Our target is a YaeQ family protein from Pseudoalteromonas, possibly one domain of it. The binder is a nanobody, a single antibody domain of 114 residues. Structures and outcomes alike are computed here; no assay stands behind any of them. Residues are counted straight along each chain as shown, not by an antibody numbering scheme.

Target sequence: MAKPFVFKARLNVADLYHHANHQEVFTTALQKAETLEHFVLKLLGYCALSYEQSAHMNNMAEKQKPDVWLEDEQGYITVALYACPLELEEIVRFSKQFQKLVLLIKEDPEWFEAVKERLSYVENLSIFELESDFVNSLSSALSRSLHWDIVIEQNQISVSDKFEYYETHASKLI
Starting binder sequence: QVQLVESGGGLVQAEGSLRLSCLVSGDIDGALSMGWYRQAPGKQREFVARINPFQPPLYADSVRGRFTISKDNSKKTLYLQMGSLQPEDTAVYYCRLGDEDSYWGQGTQVTVSS

Structure prediction before any mutation:
């Protein structure tokens, strides 16, 4: 009945933290059962990791792959990014599997309070939190033709589409 | 080619209700985002409500609880049910359809008297 939603993305990234500007142009579809919030966070994570070389983005619902990742020359995953909160067991398991584990999430204080004491032992974990209003507004405004101008700073991300401007603090929780 | 035609605006007393309609002509299959915006005299256009097929509706804080956005796919019509109207809601209301190109209606005037 419903056709999959395919996005044509043209993302202009000004990465002020890494002093790099780049453009990401691709076509991707919303995966089965993927929320628009997860999709937006995945796109932002992809842009944030692509400052020197293109990251890999999970386009095929590969359950054994992160949402976004970097590889070494041998094809092993060195940085793994997940665009959602994970259960504590998953965080521990992935932290042992990958050199670096990154979570990019929408504000979820109940989740973080539940896990934060237990996460103090995970040395290769970083968690970045974006404001709920930003994620909700940006994901609700998606169009099939994604034309974003993105500015990445150490503690802030800004996105402009053709009609509106969105801005969030990017808080490093761990 | 897509065209949007708003209707249902008018003059209403405070605490009153109006229902705005936005008739969409043309092919809207796969349209992801539809919404209502408004512009009061001397102010910038502001978001009111937005809907897409994957999420609950999103509302501006100033209208949450008073306005309801809905869509009738068979009639190709987007609605905004406005209740508990206040003079601050006075504005031209615009319908927007977001897809490859963003489409706007011509707007409909809503005037709320005290």
């Amino acid at each position: 009945m419903a056709k999959p939603f395919v996005f044509k993305a043209r993302l202009n990234v000004a990465d002020l933290y890494h002093h790099a500007n780049h453009q990401e142009v691709f076509t991707t579809a919303l995966q089965k059962a993927e929320t628009l919030e997860h999709f937006v966070l995945k796109l932002l994570g992809y842009c944030a990791l692509s400052y020197e070389q293109s990251a890999h983005m999970n386009n095929m619902a590969e359950k054994q792959k992160p949402d976004v990742w970097l590889e070494d020359e041998q094809g092993y995953i060195t940085v793994a990014l997940y665009a959602c909160p994970l259960e504590l067991e998953e965080i521990v398991r992935f932290s042992k599997q990958f050199q670096k584990l990154v979570l990019l999430i929408k504000e979820d204080p109940e989740w973080f309070e539940a896990v934060k004491e237990r996460l103090s032992y995970v040395e290769n974990l970083s968690i970045f939190e974006l404001e709920s209003d930003f994620v909700n507004s940006l994901s609700s405004a998606l169009s099939r033709s994604l034309h974003w101008d993105i500015v990445i700073e150490q503690n802030q991300i800004s996105v402009s589409d053709k009609f509106e401007y969105y801005e969030t603090h990017a808080s490093k929780l761990i | 080619q897509v065209q949007l035609v708003e209707s249902g605006g008018g003059l209403v007393q405070a605490e009153g209700s109006l229902r705005l309609s936005c008739l969409v002509s043309g092919d809207i299959d796969g349209a992801l985002s539809m919404g209502w915006y408004r512009q009061a005299p001397g102010k910038q256009r502001e978001f009111v409500a937005r809907i897409n097929p994957f999420q609950p509706p999103l509302y501006a804080d100033s209208v949450r609880g008073r306005f309801t956005i809905s869509k009738d796919n068979s009639k190709k019509t987007l609605y905004l049910q406005m209740g508990s109207l206040q003079p601050e809601d006075t504005a031209v209301y615009y319908c927007r359809l977001g897809d490859e190109d963003s489409y706007w209606g011509q707007g409909t005037q809503v005037t709320v008297s005290s």

What does the site offer? It has greasy side chains (Phe5, Phe7, Leu30, Leu36, Leu142, Phe163), positive charges (Lys8, Arg144), negative charges (Glu34, Asp133, Glu164), and a run of small residues from Ser137 to Ser145. The binder meets it mainly with three loops, CDR1, CDR2 and CDR3.

Problem: Step 1 changes two neighbors in CDR3. In the starting design, Asp99 packs against target Arg144 and forms a salt bridge with it, while Glu100 packs on Ser145. Is this binder a worse binder after Asp99Ala + Glu100Phe than the starting design is?

Solution: No, it is predicted to bind far better, and both mutations are carried forward. Phe100 now packs on Lys8, Arg144 and Ser145, and backbone hydrogen bonds link positions 99 and 100 to the target. The likely reason is the larger aromatic surface at 100, but the whole pose also shifts, so the credit cannot be divided.

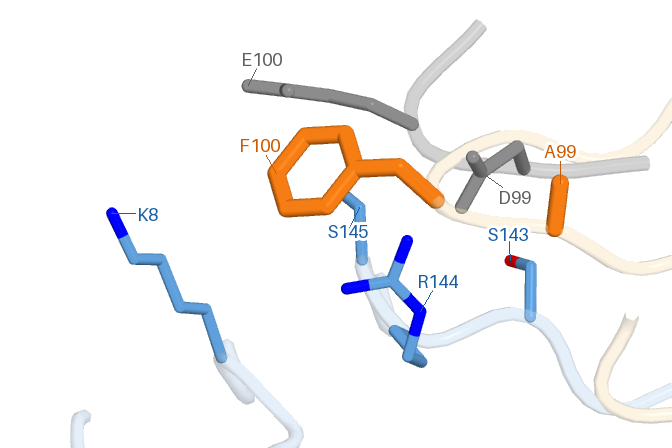
Close-up of Glu100Phe and Asp99Ala near target Lys8, Ser143, Arg144 and Ser145, with the old side chains gray, the new ones orange and the target's residues blue. The close-ups each come from a single predicted structure, whose polar contacts are dashed; the discussion ignores those that don't recur across predictions.

Problem: Step 2 touches CDR1 and CDR3. Ala31 only grazes target Phe5; Leu32 packs on Phe5, Phe7, Leu142 and Ser143; Ala99 and Phe100 hold the contacts just described. Assess whether the Ala31Gly + Leu32Val + Ala99Pro + Phe100Trp variant is likely to gain or lose affinity for the target.

Solution: Likely to lose affinity, and by a lot. The model finds no placement it trusts, so there are no new contacts to read. One plausible factor is proline at 99, which has no backbone N-H to offer a hydrogen bond.

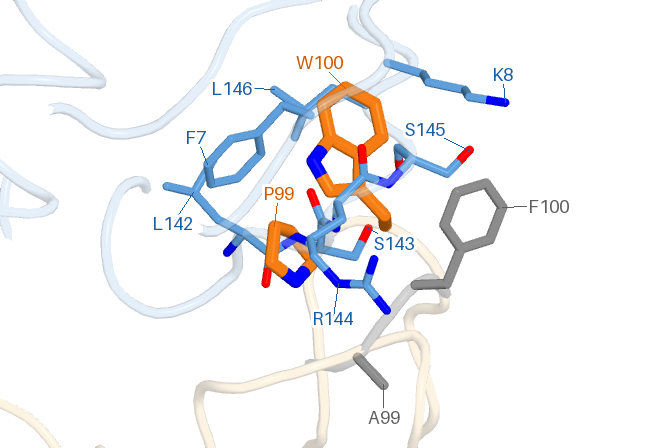
Phe100Trp and Ala99Pro, laid onto the earlier design's pose, near target Phe7, Lys8, Leu142 and Arg144.

Problem: Step 3 stays in CDR3. In the best design so far, the Arg96 side chain hydrogen-bonds to the backbone of target Ser140, Ala141 and Leu142, and Ala99 keeps its backbone bond to Arg144. Any binding penalty from Arg96Asp + Ala99Tyr?

Solution: Yes, a large predicted penalty. No dependable pose emerges. Asp96 is shorter than arginine and opposite in charge, so it probably cannot replace those hydrogen bonds.

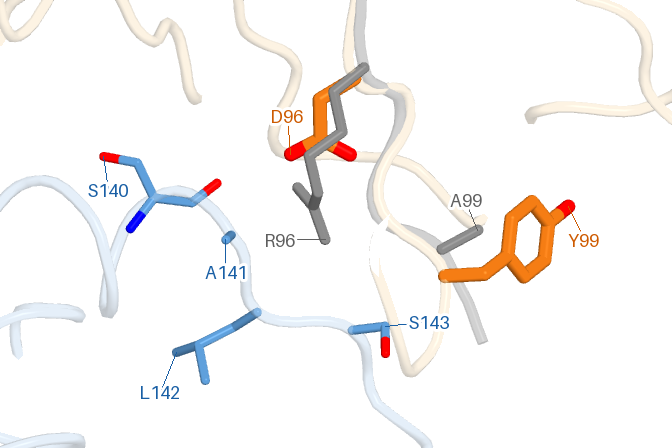
Ala99Tyr and Arg96Asp, laid onto the earlier design's pose, near target Ser140, Ala141, Leu142 and Ser143.

Problem: Step 4 spreads over CDR2 and CDR3. The Gln55 side chain packs on target Thr35 and hydrogen-bonds to Glu37 and the backbone of Leu36. Leu58 packs on Asn136, Arg96 grips the 140 to 142 backbone, and Ser102 packs on Phe163. What happens to binding of the target when the binder carries Gln55Asn + Leu58His + Arg96Asn + Ser102Val?

Solution: Binding probably deteriorates badly. The modelled complex is too uncertain to interpret. Asn55 and Asn96 are both shorter than what they replace, which may cost reach, but four mutations share the blame.

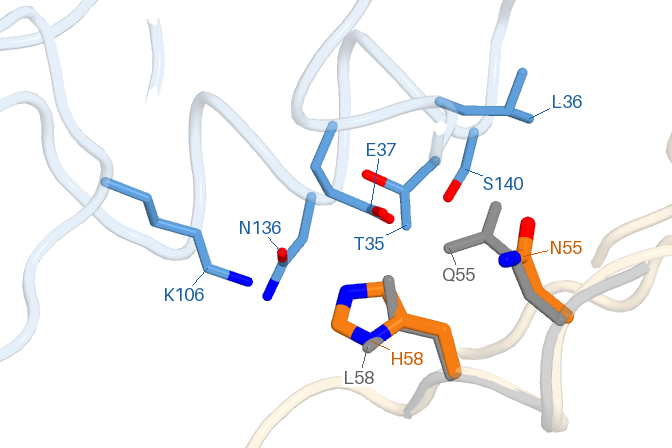
Leu58His and Gln55Asn, laid onto the earlier design's pose, near target Thr35, Leu36, Glu37 and Asn136.

Problem: In step 5, Leu32 sits on its greasy patch, the Ser33 side chain hydrogen-bonds to the backbone of target Ser140, Arg96 holds its backbone bonds, and Gly98 lies lightly against Leu142. Report the expected binding outcome of Leu32Tyr + Ser33Tyr + Arg96Gly + Gly98Val relative to the best design so far.

Solution: Likely much impaired relative to it. The prediction offers no trustworthy contacts. Glycine at 96 has no side chain to hydrogen-bond with, which is probably part of the loss.

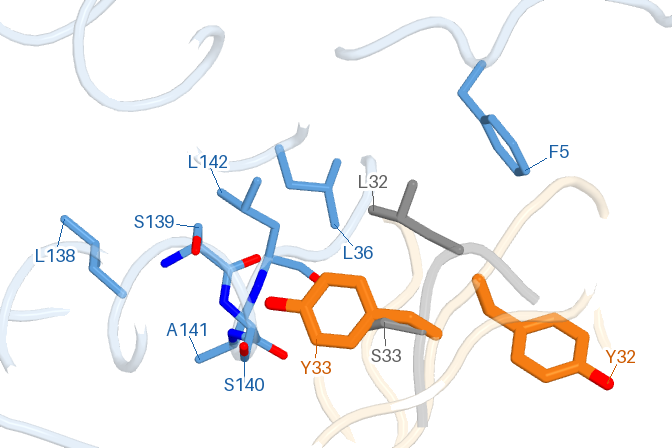
Leu32Tyr and Ser33Tyr, laid onto the earlier design's pose, near target Phe5, Leu36, Ser140 and Leu142.

Problem: Step 6 changes only CDR3, where Arg96 bonds to the 140 to 142 backbone and Ser102 packs on target Phe163. What would you expect if Arg96Leu + Ser102Trp were applied to the binder and then tested against the target?

Solution: Expect far weaker binding, likely. The interface is not resolved with any confidence. Leucine cannot make arginine's hydrogen bonds, a likely cost, though the bulky Trp102 may matter as well.

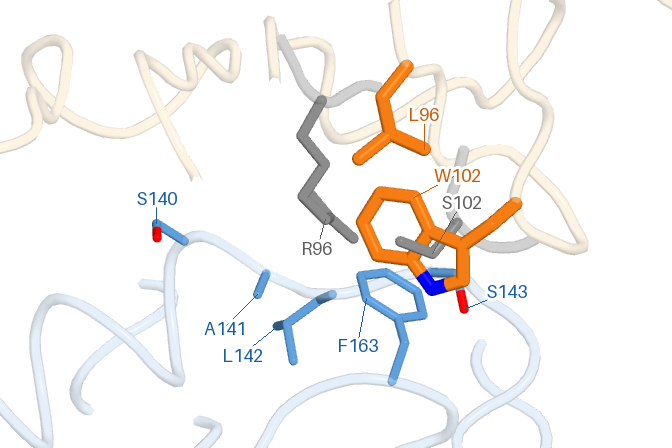
Ser102Trp and Arg96Leu near target Ser140, Ala141, Leu142 and Phe163.

Problem: Step 7 turns to Gly30, which just brushes target Phe5, and Phe54, which packs on Phe5, Leu30 and Leu36. Is this binder a worse binder after Gly30Phe + Phe54Trp than the best design so far is?

Solution: Yes, it is predicted to bind far worse, with no reliable pose. Trp54 is still aromatic, so lost greasiness is a poor explanation; added bulk at either position may be the trouble.

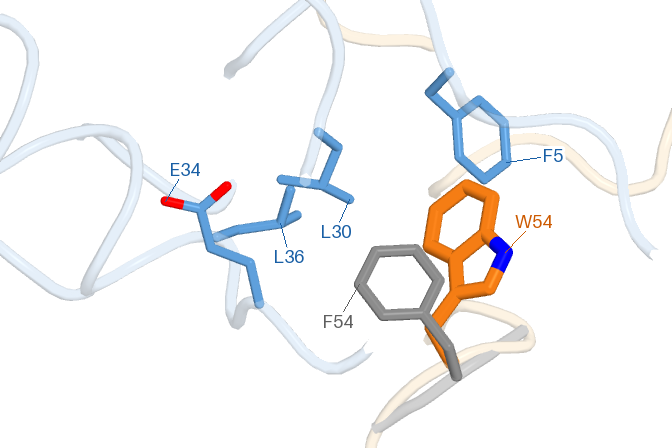
Phe54Trp, laid onto the earlier design's pose, near target Phe5, Leu30, Glu34 and Leu36.

Problem: In step 8, Leu58 packs on target Asn136 and Arg96 makes its usual backbone hydrogen bonds. Assess whether the Leu58Tyr + Arg96Gln variant is likely to gain or lose affinity for the target.

Solution: Likely to lose a great deal of affinity. The model cannot settle the complex. Gln96 can still hydrogen-bond but is shorter and uncharged, which may not be enough.

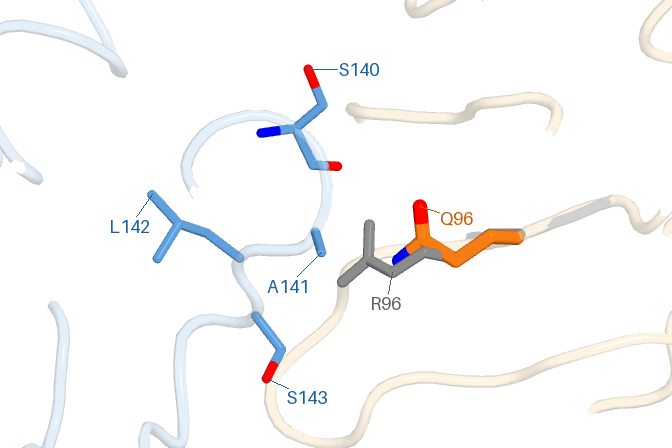
Arg96Gln, laid onto the earlier design's pose, near target Ser140, Ala141, Leu142 and Ser143.

Problem: Step 9 alters Gly30, close to target Phe5; Gln55, bonded to Glu37 and the Leu36 backbone; Arg96, on the 140 to 142 backbone; and Ser102, against Phe163. Any binding penalty from Gly30Lys + Gln55Tyr + Arg96Asn + Ser102Ala?

Solution: Yes, a heavy one is predicted. No contacts can be assigned with confidence, so the individual shares stay unknown. Asn96 again lacks arginine's length and charge.

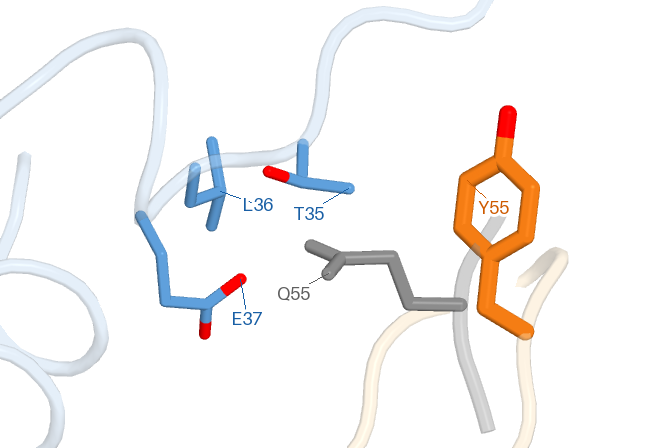
Gln55Tyr, laid onto the earlier design's pose, near target Thr35, Leu36 and Glu37.

Problem: In step 10, Leu32 and Phe54 pack on the greasy patch, Arg50 forms a salt bridge with target Glu37 and packs on Ser140, and Leu58 packs on Asn136. What happens to binding of the target when the binder carries Leu32Asp + Arg50Ile + Phe54Trp + Leu58Tyr?

Solution: Binding probably deteriorates sharply, and the pose is unreliable. Asp32 would put a charge against Phe5 and Phe7, and Ile50 cannot form a salt bridge; both plausibly hurt.

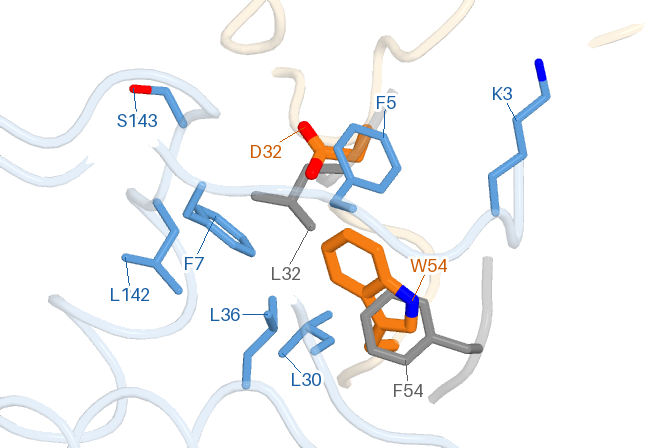
Phe54Trp and Leu32Asp near target Phe5, Phe7, Leu36 and Leu142.

Problem: Step 11 rewrites much of CDR3: Gly98, near target Leu142; Ala99, backbone-bonded to Arg144; Phe100, packed on Lys8, Arg144 and Ser145; and Asp101, loosely near Ser143 and Ser145. Report the expected binding outcome of Gly98Arg + Ala99Tyr + Phe100Tyr + Asp101Lys relative to the best design so far.

Solution: Likely far poorer than the reference, with no pose to rely on. Two of the mutations add positive charge near Arg144 and Lys8, a possible source of repulsion.

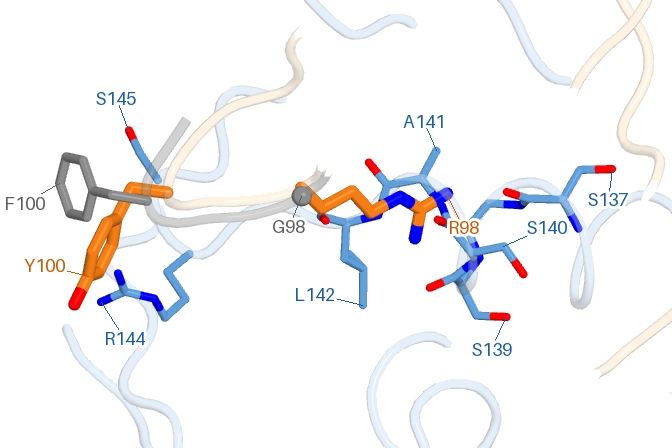
Phe100Tyr and Gly98Arg, laid onto the earlier design's pose, near target Ser140, Leu142, Arg144 and Ser145.

Problem: Step 12 pairs Leu32, on Phe5, Phe7, Leu142 and Ser143, with Ala99, backbone-bonded to Arg144. What would you expect if Leu32Val + Ala99Asn were applied to the binder and then tested against the target?

Solution: Expect much weaker binding, likely. The predicted complex is not dependable. Valine is greasy but smaller than leucine, so it may fill the patch less well; Asn99 could equally be at fault.

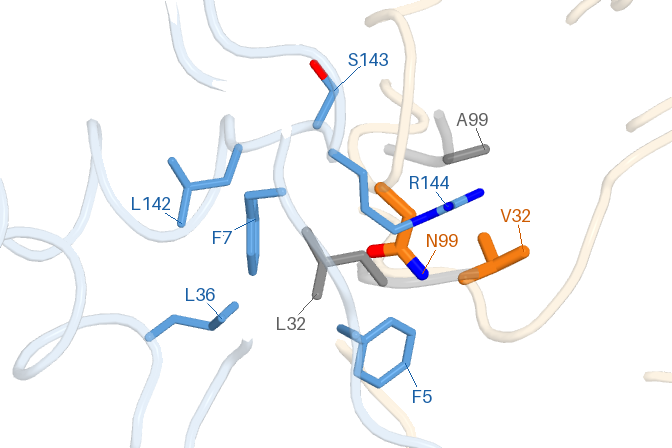
Leu32Val and Ala99Asn, laid onto the earlier design's pose, near target Phe5, Phe7, Leu142 and Arg144.

Problem: In step 13, Leu32 packs on the same greasy patch and Ser102 on target Phe163. Is this binder a worse binder after Leu32Pro + Ser102Gly than the best design so far is?

Solution: Yes, it is predicted to bind far worse, and no credible interface appears. Proline restricts the backbone and glycine loosens it, so either may disturb its loop.

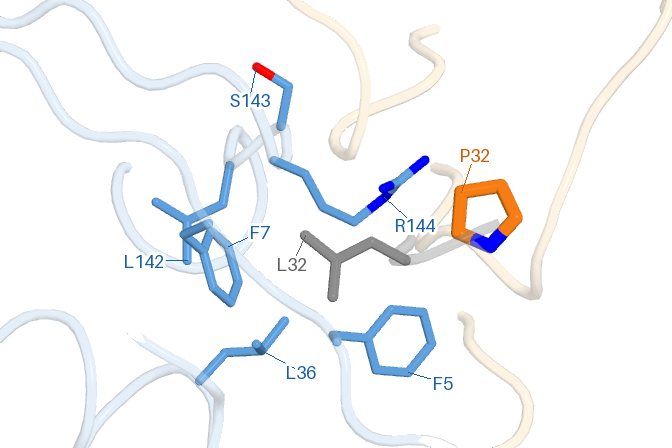
Leu32Pro, laid onto the earlier design's pose, near target Phe5, Phe7, Leu36 and Leu142.

Problem: Step 14 changes Gln55, bonded to Glu37 and the Leu36 backbone; Arg96, on the 140 to 142 backbone; Ala99, backbone-bonded to Arg144; and Phe100, packed on Lys8, Arg144 and Ser145. Assess whether the Gln55His + Arg96Leu + Ala99Gln + Phe100Glu variant is likely to gain or lose affinity for the target.

Solution: Likely to lose affinity, again by a wide margin, with the pose left unsettled. Removing the aromatic ring at 100 and the hydrogen-bonding arginine at 96 probably both count.

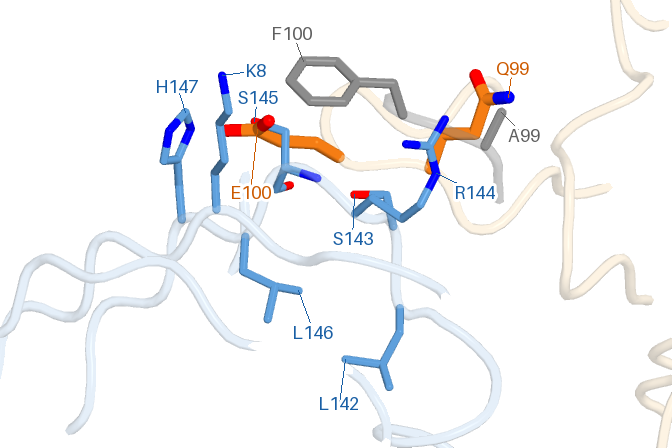
Phe100Glu and Ala99Gln, laid onto the earlier design's pose, near target Lys8, Ser143, Arg144 and Ser145.

Problem: Step 15 returns to Leu58, on target Asn136, and Phe100, on Lys8, Arg144 and Ser145. Any binding penalty from Leu58Ala + Phe100Glu?

Solution: Yes, a plain predicted penalty. This time the contacts can be read. Ala58 holds no steady contact; Glu100 forms a salt bridge with Arg144 and keeps a backbone bond to Ser145, and the Gly30 backbone gains a bond to Arg144. The new salt bridge apparently does not repay the lost packing.

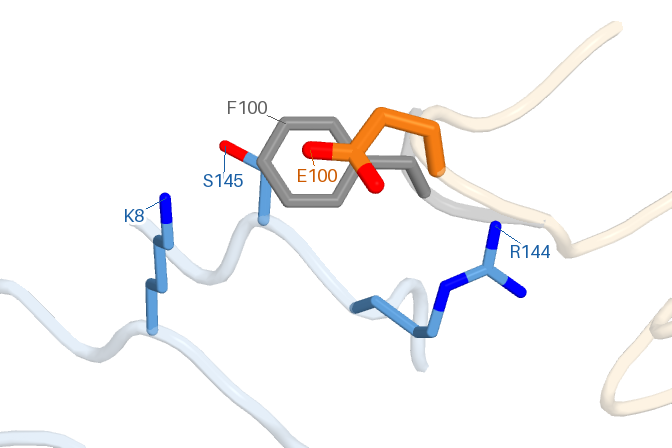
Phe100Glu near target Lys8, Arg144 and Ser145.

Problem: In step 16, the Ser33 side chain bonds to the Ser140 backbone, Gln55 to Glu37 and the Leu36 backbone, Gly98 sits near Leu142, and Ala99 offers only its backbone to Arg144. What happens to binding of the target when the binder carries Ser33Ile + Gln55Glu + Gly98Asn + Ala99Asp?

Solution: Binding probably improves, plainly, and all four mutations are carried forward. Ile33 packs on Leu36, Ser140 and Leu142. Asn98 bonds to the backbone of Ser140 and Leu142, and Asp99 adds a salt bridge to Arg144. Glu55 keeps its Leu36 bond but loses the one to Glu37, and Arg50 loses its salt bridge there. The gains likely outweigh these losses, though no single mutation can claim them.

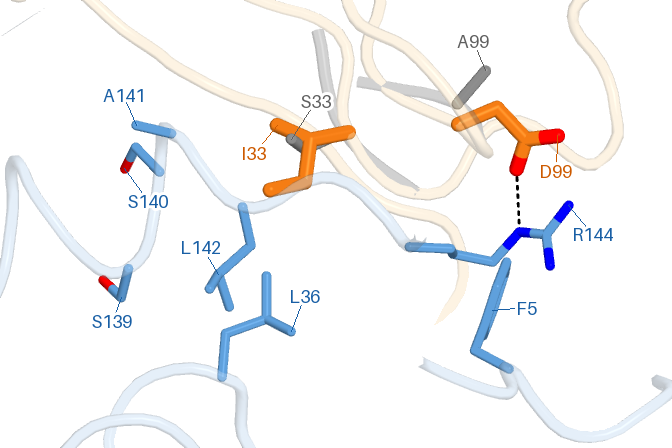
Ser33Ile and Ala99Asp near target Leu36, Ser140, Leu142 and Arg144.

Problem: Step 17 starts from this new best design. Arg50 bonds to and packs on target Ser140, Asn52 lies near Leu36, Asn98 bonds to the Ser140 and Leu142 backbone, and Asp101 sits by Ser143 and Ser145. Report the expected binding outcome of Arg50Ile + Asn52Asp + Asn98Phe + Asp101Tyr relative to the best design so far.

Solution: Likely severely impaired relative to it, without a believable pose. Ile50 and Phe98 cannot make the side-chain hydrogen bonds they replace, which probably contributes.

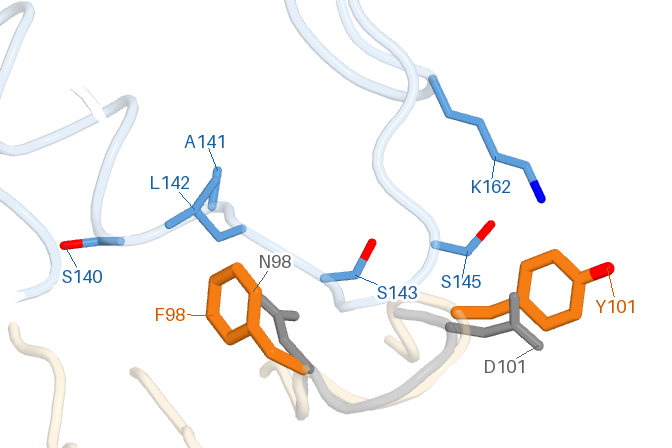
Asn98Phe and Asp101Tyr, laid onto the earlier design's pose, near target Ser140, Leu142, Ser143 and Ser145.

So where do we finish? The design from step 16 is the overall best, predicted to bind far better than the start. It differs from the start at four positions, 33, 55, 98 and 100; position 99 is aspartate again.

Final binder sequence: QVQLVESGGGLVQAEGSLRLSCLVSGDIDGALIMGWYRQAPGKQREFVARINPFEPPLYADSVRGRFTISKDNSKKTLYLQMGSLQPEDTAVYYCRLNDFDSYWGQGTQVTVSS

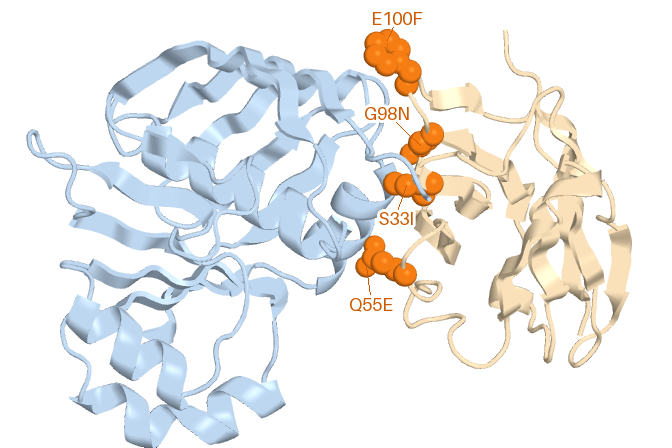
The whole final complex, target pale blue and binder pale orange, with the side chains that differ from the start as orange spheres.

What, then, does this target want from a binder? The predictions favor greasy side chains at 32, 33 and 54, facing Phe5, Phe7, Leu30, Leu36 and Leu142. Leucine at 32 and phenylalanine at 54 outlast every replacement tried, while 33 accepts isoleucine but not, in its one mixed trial, tyrosine. At 100 they favor phenylalanine over glutamate, even when glutamate pairs with Arg144. An acid at 99 suits Arg144 once Phe100 is in place, and asparagine at 98 suits the Ser140 and Leu142 backbone. Arginine at 96 and 50, leucine at 58 and serine at 102 are best left alone, since every variant changing them is predicted to do worse. At 55, glutamate is tolerated alongside its partners, whereas asparagine, tyrosine and histidine appear only in failing sets.

What should we avoid? Charge at 32, extra positive charge near Arg144, and large changes made several at a time. Keep one doubt: every step combines mutations, so these lessons describe sets more surely than single residues. One spot also deserves a look, because binder Asp61 lies close to target Asp133, a pairing of like charges that may be unfavorable.